# Side-chain swaps in an antibody Fv against YhbY

The binder covers a surface of the Coxiellaceae RNA-binding protein YhbY made of three parts: the N-terminal segment, an exposed helix rich in charged residues, and a neighbouring strand. The binder is an antibody Fv. Its structures and the effects of changing it are all computed, and none has experimental confirmation.

Target sequence: MMLTRSFQKTLIAKAHSLKPVVQLGQNGLTPAVHDEIDVQLLKHELIKIKLNVQDKEAFEELVRLIPEKHQAFCIQSIGRTIVLYKENPNLRK

Starting Fv: VH: QVHLEESGGGLVKPGGSLRLSCVASGFKFYAYAMSWIRQAPGKGLEWLSYISLESSKISNADSMKGRFTISRDNARSSLYLQVHSLRVEDTAVYYCAREINNRYSNPMIFAHWGQGTLVTVSS VL: QSALTQPPSASGTPGQRVTISCSGSSSTIEDGDAHWYQQLPGTAPKLLIYSDSKRPSGVPDRFSGSRSGTSASLAISGLRSEDEADYYCAAVDVSLKQGVFGTGTKVTVL

Here is the predicted structure of the unmutated complex.
Amino acid sequence: MMLTRSFQKTLIAKAHSLKPVVQLGQNGLTPAVHDEIDVQLLKHELIKIKLNVQDKEAFEELVRLIPEKHQAFCIQSIGRTIVLYKENPNLRK
Amino acid sequence: QVHLEESGGGLVKPGGSLRLSCVASGFKFYAYAMSWIRQAPGKGLEWLSYISLESSKISNADSMKGRFTISRDNARSSLYLQVHSLRVEDTAVYYCAREINNRYSNPMIFAHWGQGTLVTVSS
Amino acid sequence: QSALTQPPSASGTPGQRVTISCSGSSSTIEDGDAHWYQQLPGTAPKLLIYSDSKRPSGVPDRFSGSRSGTSASLAISGLRSEDEADYYCAAVDVSLKQGVFGTGTKVTVL
């Protein structure tokens, strides 16, 4: 639902150096793309993904749907890329 | 044009139940999180409940205490609030409101509201 | 626990500046964003300010918002008779993951 302001600022700062690890192509949010997003969030918690969608309304719809599907947060959007965060406590053991 | 219309209010005795509905039109209902807010006569606004696009995230105020259940039917562009075990202090106008479509998951931004449905709980 | 405290009333004459405080906590205003709603008599609330200081389309720039520490503030400059309304701040309590509205302020134009 929401992150603290200070933590969100920390994530935005960390995201500056990230490169996209997942790209959505012409087929959109296929099951394979969803699985890859899940894998990347589990591995890294904070990821950047590229949405290769020309239509602005379609882009905005994806920005809404992807965080919902993955129970993740969109913390930033730059051009056609978005930054997602999902906590994985297992990475801190 | 974005429109939200609440219904299902009315007069009910303490201990009773009601199902409130909010029918949406003029936008892609399935793409927006929704909330219920109430306002007792002469009192302030009270947030009650939030539901995400596909109901995967639900949040409730403590005042709900398991008596109120939010749900949605995206195929019918409808939001619901099932209210049970009603008390006199539940007397209020009940509003549905659409979350702003923002990229940063910032709830409590309601640019569109219905006009409300009055629930009166009285003996 | 989660409370956003506002003064119950504020007043001014036409043309004056009125400010309304919203006192929250670390888990509401400090760690989250503040939003503001105007409610004219007999109407549903209207979004006035979101994300601390942003105005939706159609809200005049004489309405402004700010935040500092655990408090947020709404300012109405150039007060007009149509500004007579109730004003509510709103936020999420990020620790409880619950929405919260402020206690409300009735603005009277004298």
């Amino acid at each position: 639902m929401m992150l603290t302001r200070s933590f969100q600022k920390t994530l935005i700062a960390k995201a500056h150096s990230l490169k996209p690890v997942v790209q959505l192509g012409q087929n959109g949010l296929t099951p394979a793309v969803h699985d890859e997003i899940d894998v990347q969030l589990l591995k890294h918690e904070l990821i950047k993904i590229k949405l290769n969608v020309q239509d602005k309304e379609a882009f905005e719809e994806l920005v809404r749907l992807i965080p919902e599907k993955h129970q993740a947060f969109c913390i930033q959007s730059i051009g056609r890329t978005i930054v997602l965060y999902k906590e994985n406590p297992n990475l801190r053991k | 044009q974005v429109h939200l219309e609440e219904s299902g209010g009315g007069l009910v005795k303490p201990g009773g139940s009601l199902r409130l509905s909010c029918v949406a039109s003029g936008f892609k209902f399935y793409a927006y999180a929704m909330s219920w807010i109430r306002q007792a006569p002469g009192k302030g606004l009270e947030w009650l409940s939030y539901i995400s696009l596909e109901s995967s995230k639900i949040s409730n105020a403590d005042s709900m205490k398991g008596r109120f259940t939010i749900s949605r039917d995206n195929a019918r562009s409808s939001l619901y609030l099932q209210v049970h075990s009603l008390r006199v202090e539940d007397t209020a106008v009940y509003y549905c409101a659409r979350e702003i479509n923002n990229r940063y998951s910032n709830p409590m931004i309601f640019a569109h509201w219905g006009q409300g449905t009055l629930v009166t709980v009285s003996s | 626990q989660s409370a956003l405290t506002q003064p119950p009333s504020a007043s001014g004459t036409p043309g004056q500046r009125v400010t309304i405080s919203c006192s929250g906590s670390s888990s509401t205003i400090e760690d989250g964003d503040a939003h503001w709603y105007q409610q004219l008599p007999g109407t549903a609330p209207k979004l006035l300010i979101y994300s601390d200081s942003k105005r939706p389309s159609g809200v005049p720039d004489r309405f402004s918002g700010s935040r500092s520490g655990t408090s947020a503030s709404l300012a109405i400059s150039g007060l007009r008779s149509e500004d007579e309304a109730d004003y509510y701040c709103a936020a999420v309590d990020v620790s409880l993951k619950q929405g919260v509205f402020g206690t409300g302020t009735k603005v009277t134009v004298l």

Binder residues carry the prefix VH or VL and are numbered sequentially along each chain; residues without a prefix belong to the target. At the start, VL lies mainly against M2, T4 and R5, while VH meets the helix around R64 and E68 and reaches the strand through CDR-H3. Each variant is compared with the reference, the best design up to that point.

## VH L53W

VH L53, in CDR-H2, rests against R64 and E68 on the target helix. Binding-wise, the tryptophan variant is predicted to be impaired, and it is dropped. The model cannot place it on the target with confidence. An indole ring may be too bulky for the space that leucine fills.

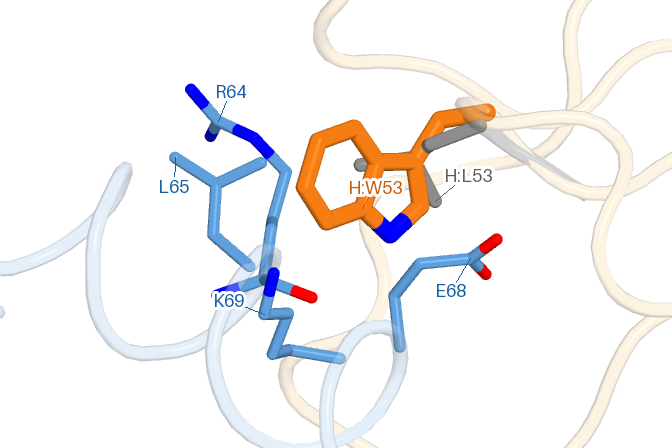
VH L53W laid onto the earlier pose near R64, L65, E68 and K69, with the old side chain gray, the new one orange and target residues blue. Each close-up shows one of several predicted models, with close polar atoms joined by dashes; the discussion ignores those that don't recur across predictions.

## VH L53Y

Tyrosine now replaces the same leucine beside R64 and E68. This swap weakens predicted affinity, so the starting design remains the reference. Again no reliable pose emerges, which suggests that a rigid ring fits this stretch of helix less well than a compact, branched side chain.

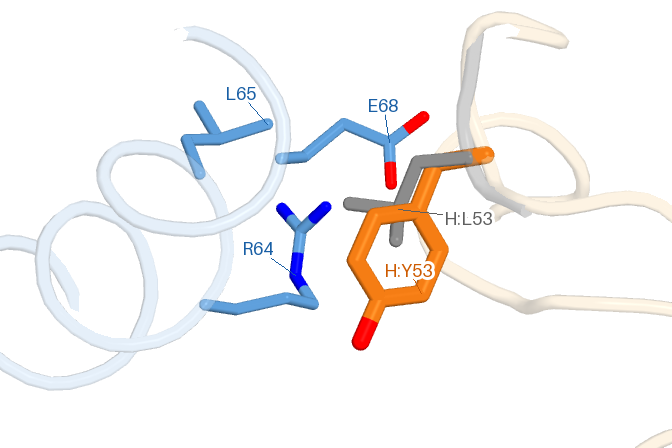
VH L53Y beside target R64, L65 and E68.

## VH R103T

VH R103, in CDR-H3, forms a salt bridge with E60, lies against V63 and hydrogen-bonds to S77. Predicted affinity after R103T stands above that of the reference, and the swap is carried forward.

Threonine makes no lasting contact, and VH P107 leaves M1. However, VH Y30 now meets E61, VH Y32 meets R64, and VH L53 extends its packing to L65. Removing the long arginine plausibly lets VH settle against the helix, outweighing the lost salt bridge.

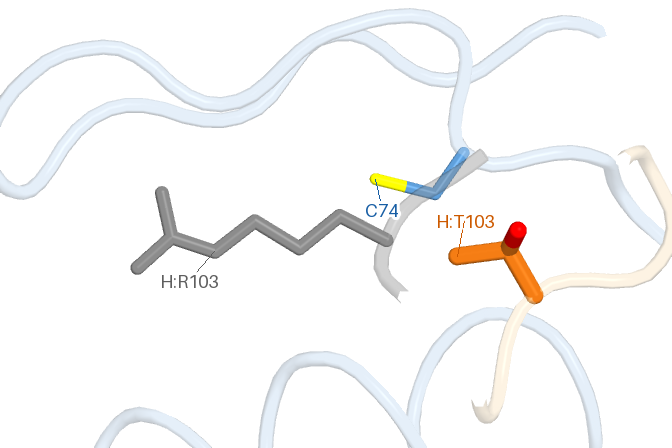
VH R103T near target C74, with the old binder laid onto the new pose.

## VH L53P + VH Y104N

VH L53 now touches R64, L65 and E68, whereas VH Y104 in CDR-H3 has no consistent partner. The double variant is predicted to bind far less strongly and is discarded. Its placement is uncertain. Proline constrains the backbone and asparagine removes an aromatic surface, but their effects cannot be separated here.

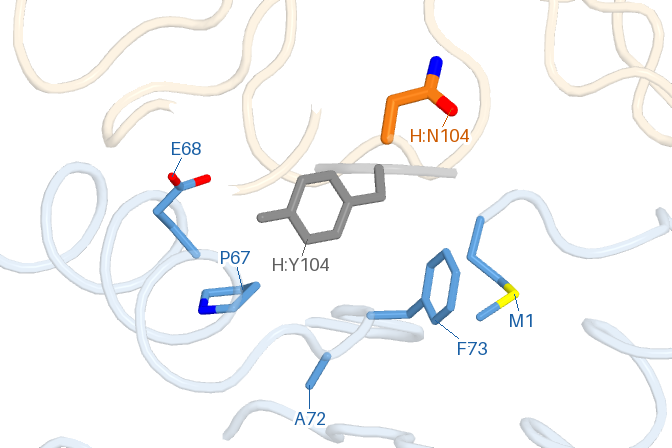
VH Y104N laid onto the earlier pose near target M1, P67, E68, A72 and F73.

## VH E54K

VH E54, in CDR-H2, makes a backbone hydrogen bond to E68 and a salt bridge with K69, although its charge lies close to the like charge of E68. With E54K, predicted affinity stays about where it was, and the reference stands. Lysine keeps the backbone bond and the packing on E68. Relief of the repulsion may roughly offset loss of the salt bridge.

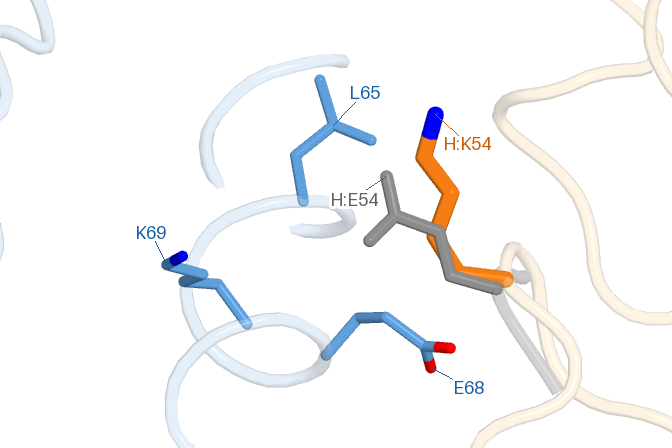
VH E54K beside target L65, E68 and K69.

## VH L53Y + VL I29V

VH L53 sits on R64, L65 and E68, and VL I29 in CDR-L1 only grazes R5. The pair compromises predicted affinity and is not kept. The model finds no dependable arrangement of the complex. Tyrosine alone did likewise earlier and could account for the result, leaving the effect of valine unknown.

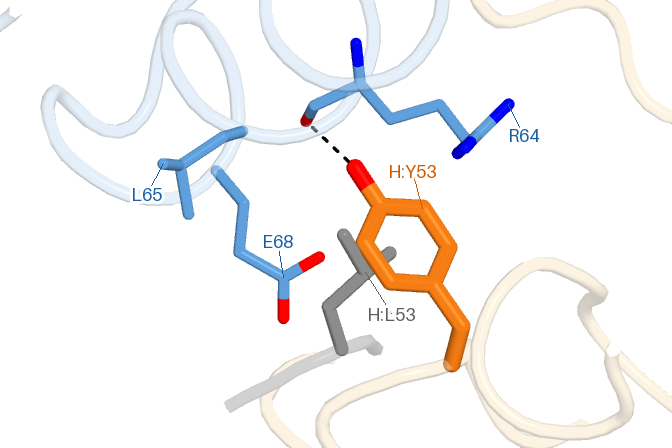
VH L53Y with target R64, L65 and E68.

## VH L53F + VL V92A

These swaps alter the leucine on the helix together with VL V92, which packs against M2 from CDR-L3. In the model, binding is severely impaired, and the reference is retained. No pose is well supported. A ring at VH 53 and less nonpolar surface against M2 could each contribute.

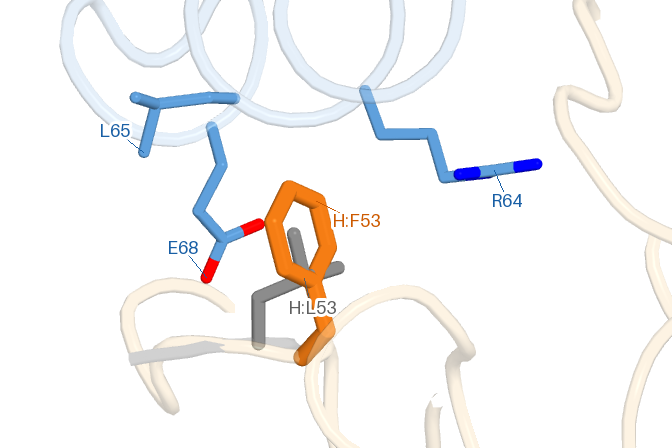
VH L53F beside target R64, L65 and E68.

## VH S56R + VH S105A

VH S56, in CDR-H2, hydrogen-bonds to E68 through both backbone and side chain. VH S105, in CDR-H3, brushes Q8, F73 and C74. Together the swaps improve predicted affinity, and both enter the reference.

Arginine trades the hydrogen bonds for packing on E68 and Q71, while alanine only skims Q8. A long cationic side chain may suit this acidic end of the helix, though no salt bridge is seen and neither swap is tested alone.

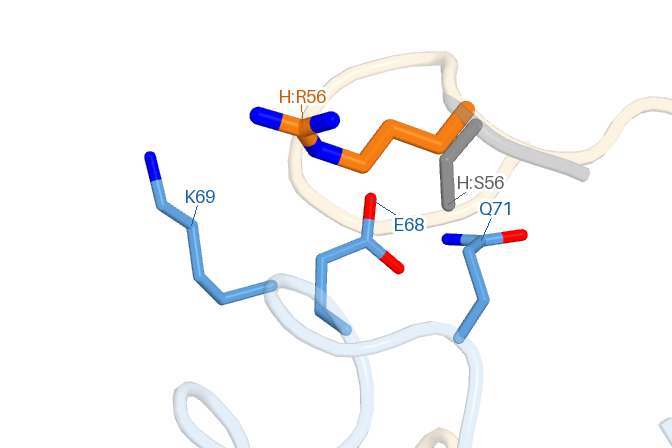
VH S56R beside target E68, K69 and Q71.

## VH E54K with VH R56 present

In this reference, VH E54 still packs on E68 and bonds to it through the backbone, but lacks the salt bridge with K69. Predicted affinity after E54K stands below that of the reference, so glutamate stays.

Lysine preserves the local contacts. Farther away, VL K97 gains contact with M1, while VL E30 and VL G32 lose their backbone hydrogen bonds to R5. A second positive charge near VH R56 might shift the whole Fv, which would explain why the swap was neutral before.

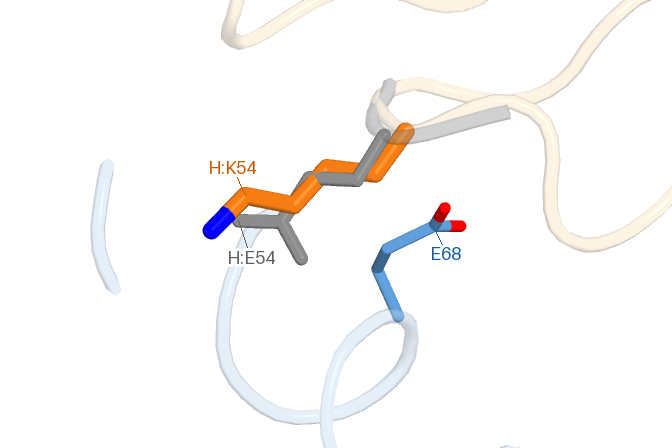
VH E54K beside target E68.

## VH E54P + VL G32T

Both original residues make backbone hydrogen bonds, VH E54 to E68 and VL G32 in CDR-L1 to R5. The variant is expected to bind much less strongly and is set aside. It cannot be positioned reliably. Proline has no amide hydrogen to donate, and threonine disfavors some conformations open to glycine, so either loop could be disturbed.

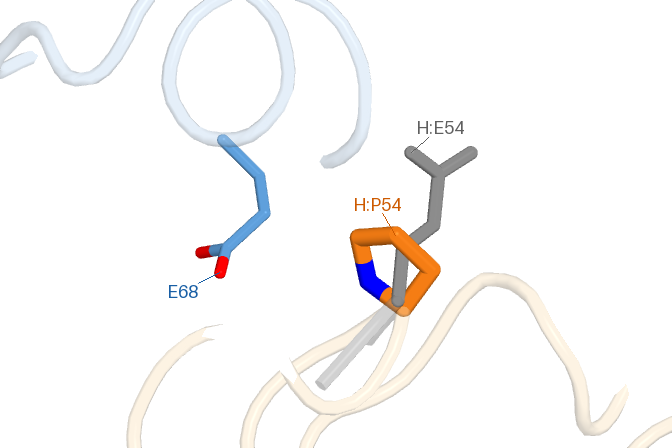
VH E54P beside target E68.

## VL K97E

VL K97, in CDR-L3, lies against M2. With K97E, the predicted affinity of the Fv rises, and this variant becomes the reference. Glutamate packs on both M1 and M2 and hydrogen-bonds to their backbone. The likely reason is that a carboxylate can accept bonds from the exposed NH groups at the start of a chain, which lysine cannot do.

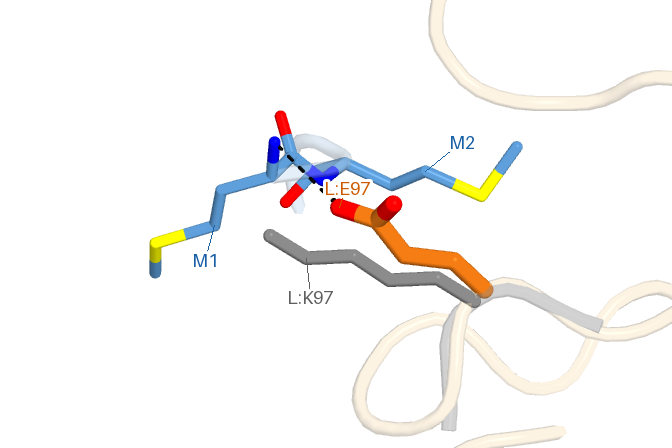
VL K97E beside target M1 and M2.

## VH Y104L + VL I29K

VH Y104 makes marginal contact with C74, and the backbone of VL I29 now hydrogen-bonds to R5. The pair severely compromises predicted affinity and is rejected.

Leucine packs on F73, but lysine has no stable contact, and VL G32 also loses its bond to R5. A positive charge in the loop that holds this arginine is a plausible cause, although losing the tyrosine may matter too.

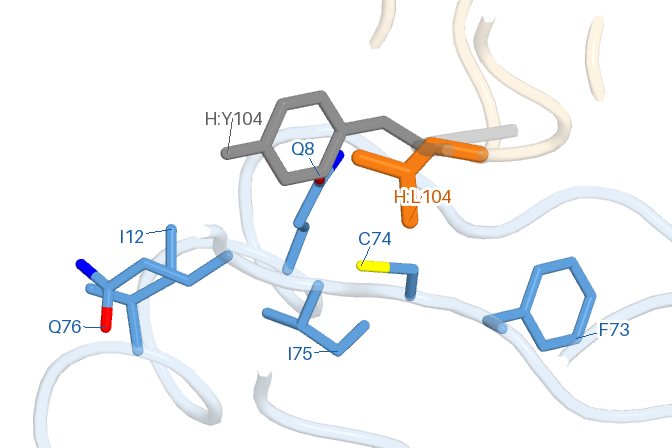
VH Y104L near target Q8, I12 and F73 to Q76.

## VH Y32M

VH Y32, in CDR-H1, leans on R64. Predicted binding is essentially unchanged with methionine, and tyrosine is retained. Methionine also packs on R64, so a ring seems dispensable here. VH E54 gains a salt bridge with K69 and VH R56 a backbone bond to E68, without evident net benefit.

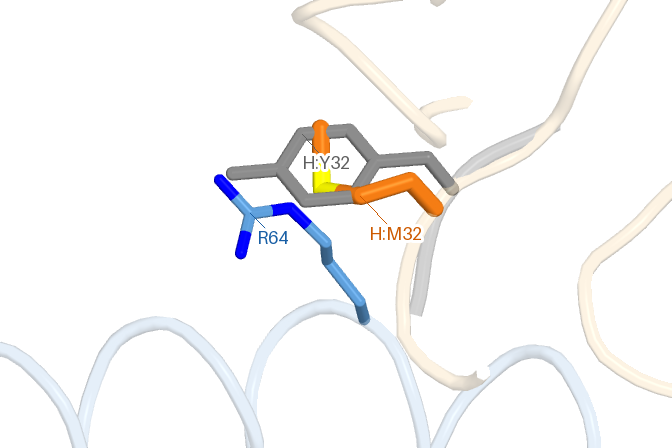
VH Y32M beside target R64.

## VH E54K with VH R56 and VL E97 present

VH E54 again starts with its backbone bond, packing and like-charge contact at E68. The swap weakens predicted affinity and is not adopted. Lysine holds on to E68, but VL E30 and VL G32 once more lose their bonds to R5. Removing a local repulsion evidently need not help the interface as a whole.

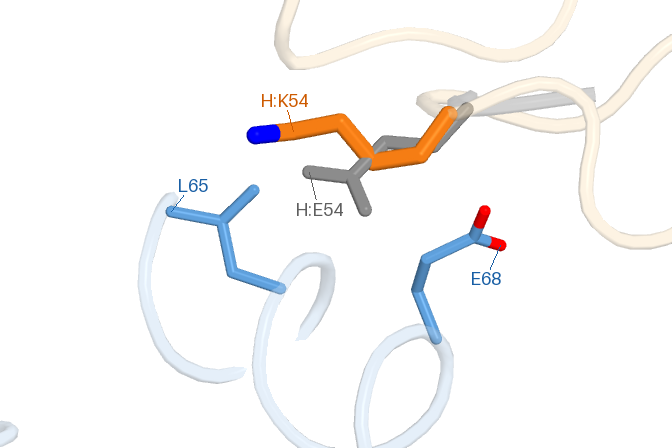
VH E54K beside target L65 and E68.

## VH L53P

Here the leucine spanning R64, L65 and E68 is changed on its own. Predicted affinity after L53P falls below that of the reference, which keeps leucine. Proline reaches only E68, and the bonds from VL E30 and VL G32 to R5 disappear. With the aromatic variants, this suggests that the site needs a side chain of about leucine's size and shape.

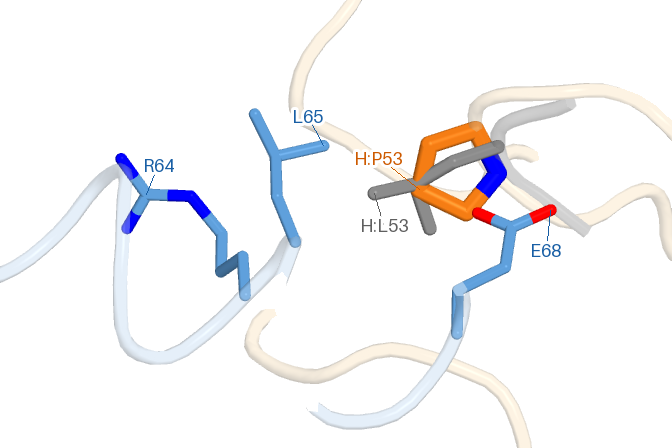
VH L53P beside target R64, L65 and E68.

## VH E99V

VH E99, in CDR-H3, has no persistent contact with the target. The valine variant is predicted to bind less strongly and is dropped. Valine makes no lasting contact either; VH R56 gains packing on Q71 and VL V94 leaves T4. These changes do not clearly explain the result, and glutamate may instead support the loop's shape.

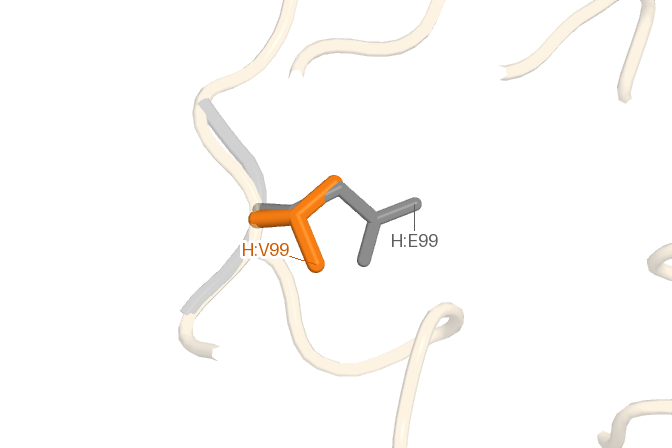
VH E99V, with no target residue close enough to be drawn.

## VL D31E + VL G99L

VL D31, in CDR-L1, packs on T4 and shares a backbone hydrogen bond with R5, while VL G99 in CDR-L3 has no steady partner. With both swaps, predicted affinity rises sharply, and both are kept.

Glutamate retains the old contacts and adds hydrogen bonds to the backbone of R5 and S6 and to the S6 side chain. Its extra methylene may let it cap the start of this helix, where NH groups are free. Leucine makes no lasting contact but could reshape CDR-L3, so the credit cannot be divided. Elsewhere, VH Y104 gains packing on V63 and C74, VH R56 touches Q71, and VL V94 leaves M2 and T4.

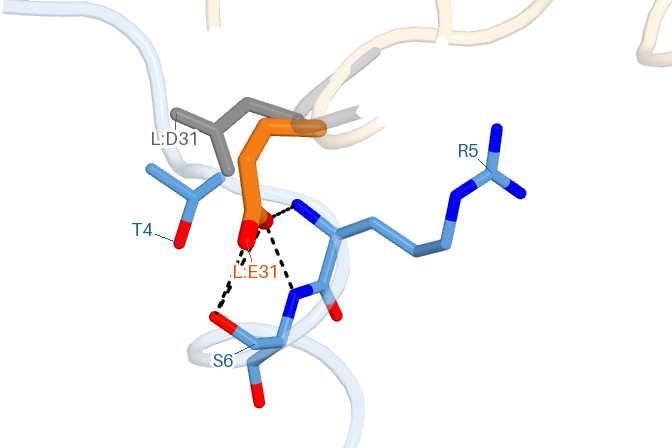
VL D31E beside target T4, R5 and S6.

## The resulting design

The best design overall carries VH S56R + R103T + S105A and VL D31E + K97E + G99L. It is predicted to bind far more strongly than the starting Fv, with a confidently modelled interface.

Final Fv: VH: QVHLEESGGGLVKPGGSLRLSCVASGFKFYAYAMSWIRQAPGKGLEWLSYISLESRKISNADSMKGRFTISRDNARSSLYLQVHSLRVEDTAVYYCAREINNTYANPMIFAHWGQGTLVTVSS VL: QSALTQPPSASGTPGQRVTISCSGSSSTIEEGDAHWYQQLPGTAPKLLIYSDSKRPSGVPDRFSGSRSGTSASLAISGLRSEDEADYYCAAVDVSLEQLVFGTGTKVTVL

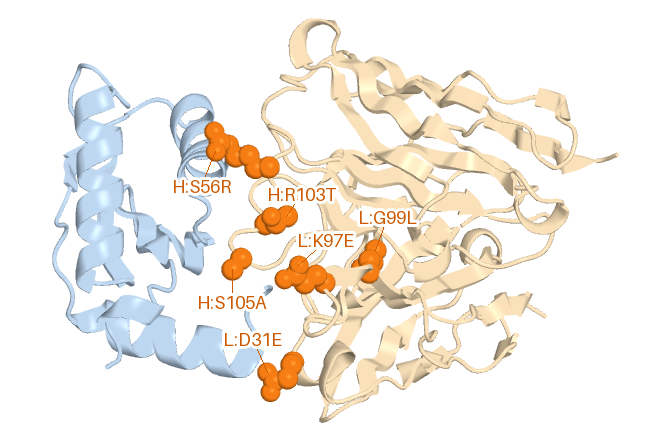
The final complex, with the target pale blue, the binder pale orange and side chains that differ from the start as orange spheres.

## What the target wants from a binder

At the target's N-terminus, the predictions favor acidic side chains and an undisturbed CDR-L1. VL E97 bonds to the backbone of M1 and M2, VL E31 reaches R5 and S6, and VL D33 and VL D52 form salt bridges with R5. The backbone of VL residues 29 to 32 also holds R5, and several variants with lower predicted affinity lose some of these bonds. Nonpolar VL V92, VH P107 and VH M108 cover M2.

On the central helix, they favor leucine at VH 53 against R64, L65 and E68, and tyrosine or methionine at VH 32 against R64. VH S52 and the backbone of VH E54 bond to E68, with VH R56 packed alongside. In CDR-H3, threonine is preferred to arginine at VH 103, while VH Y104 and VH A105 lie along the strand from F73 to S77.

The predictions argue against aromatic rings or proline at VH 53, lysine at VH 54 once VH R56 is present, and valine at VH 99. Proline at VH 54 and replacements at VH 104 or VL 29, 32 and 92 also warrant caution, although these appear only in paired swaps.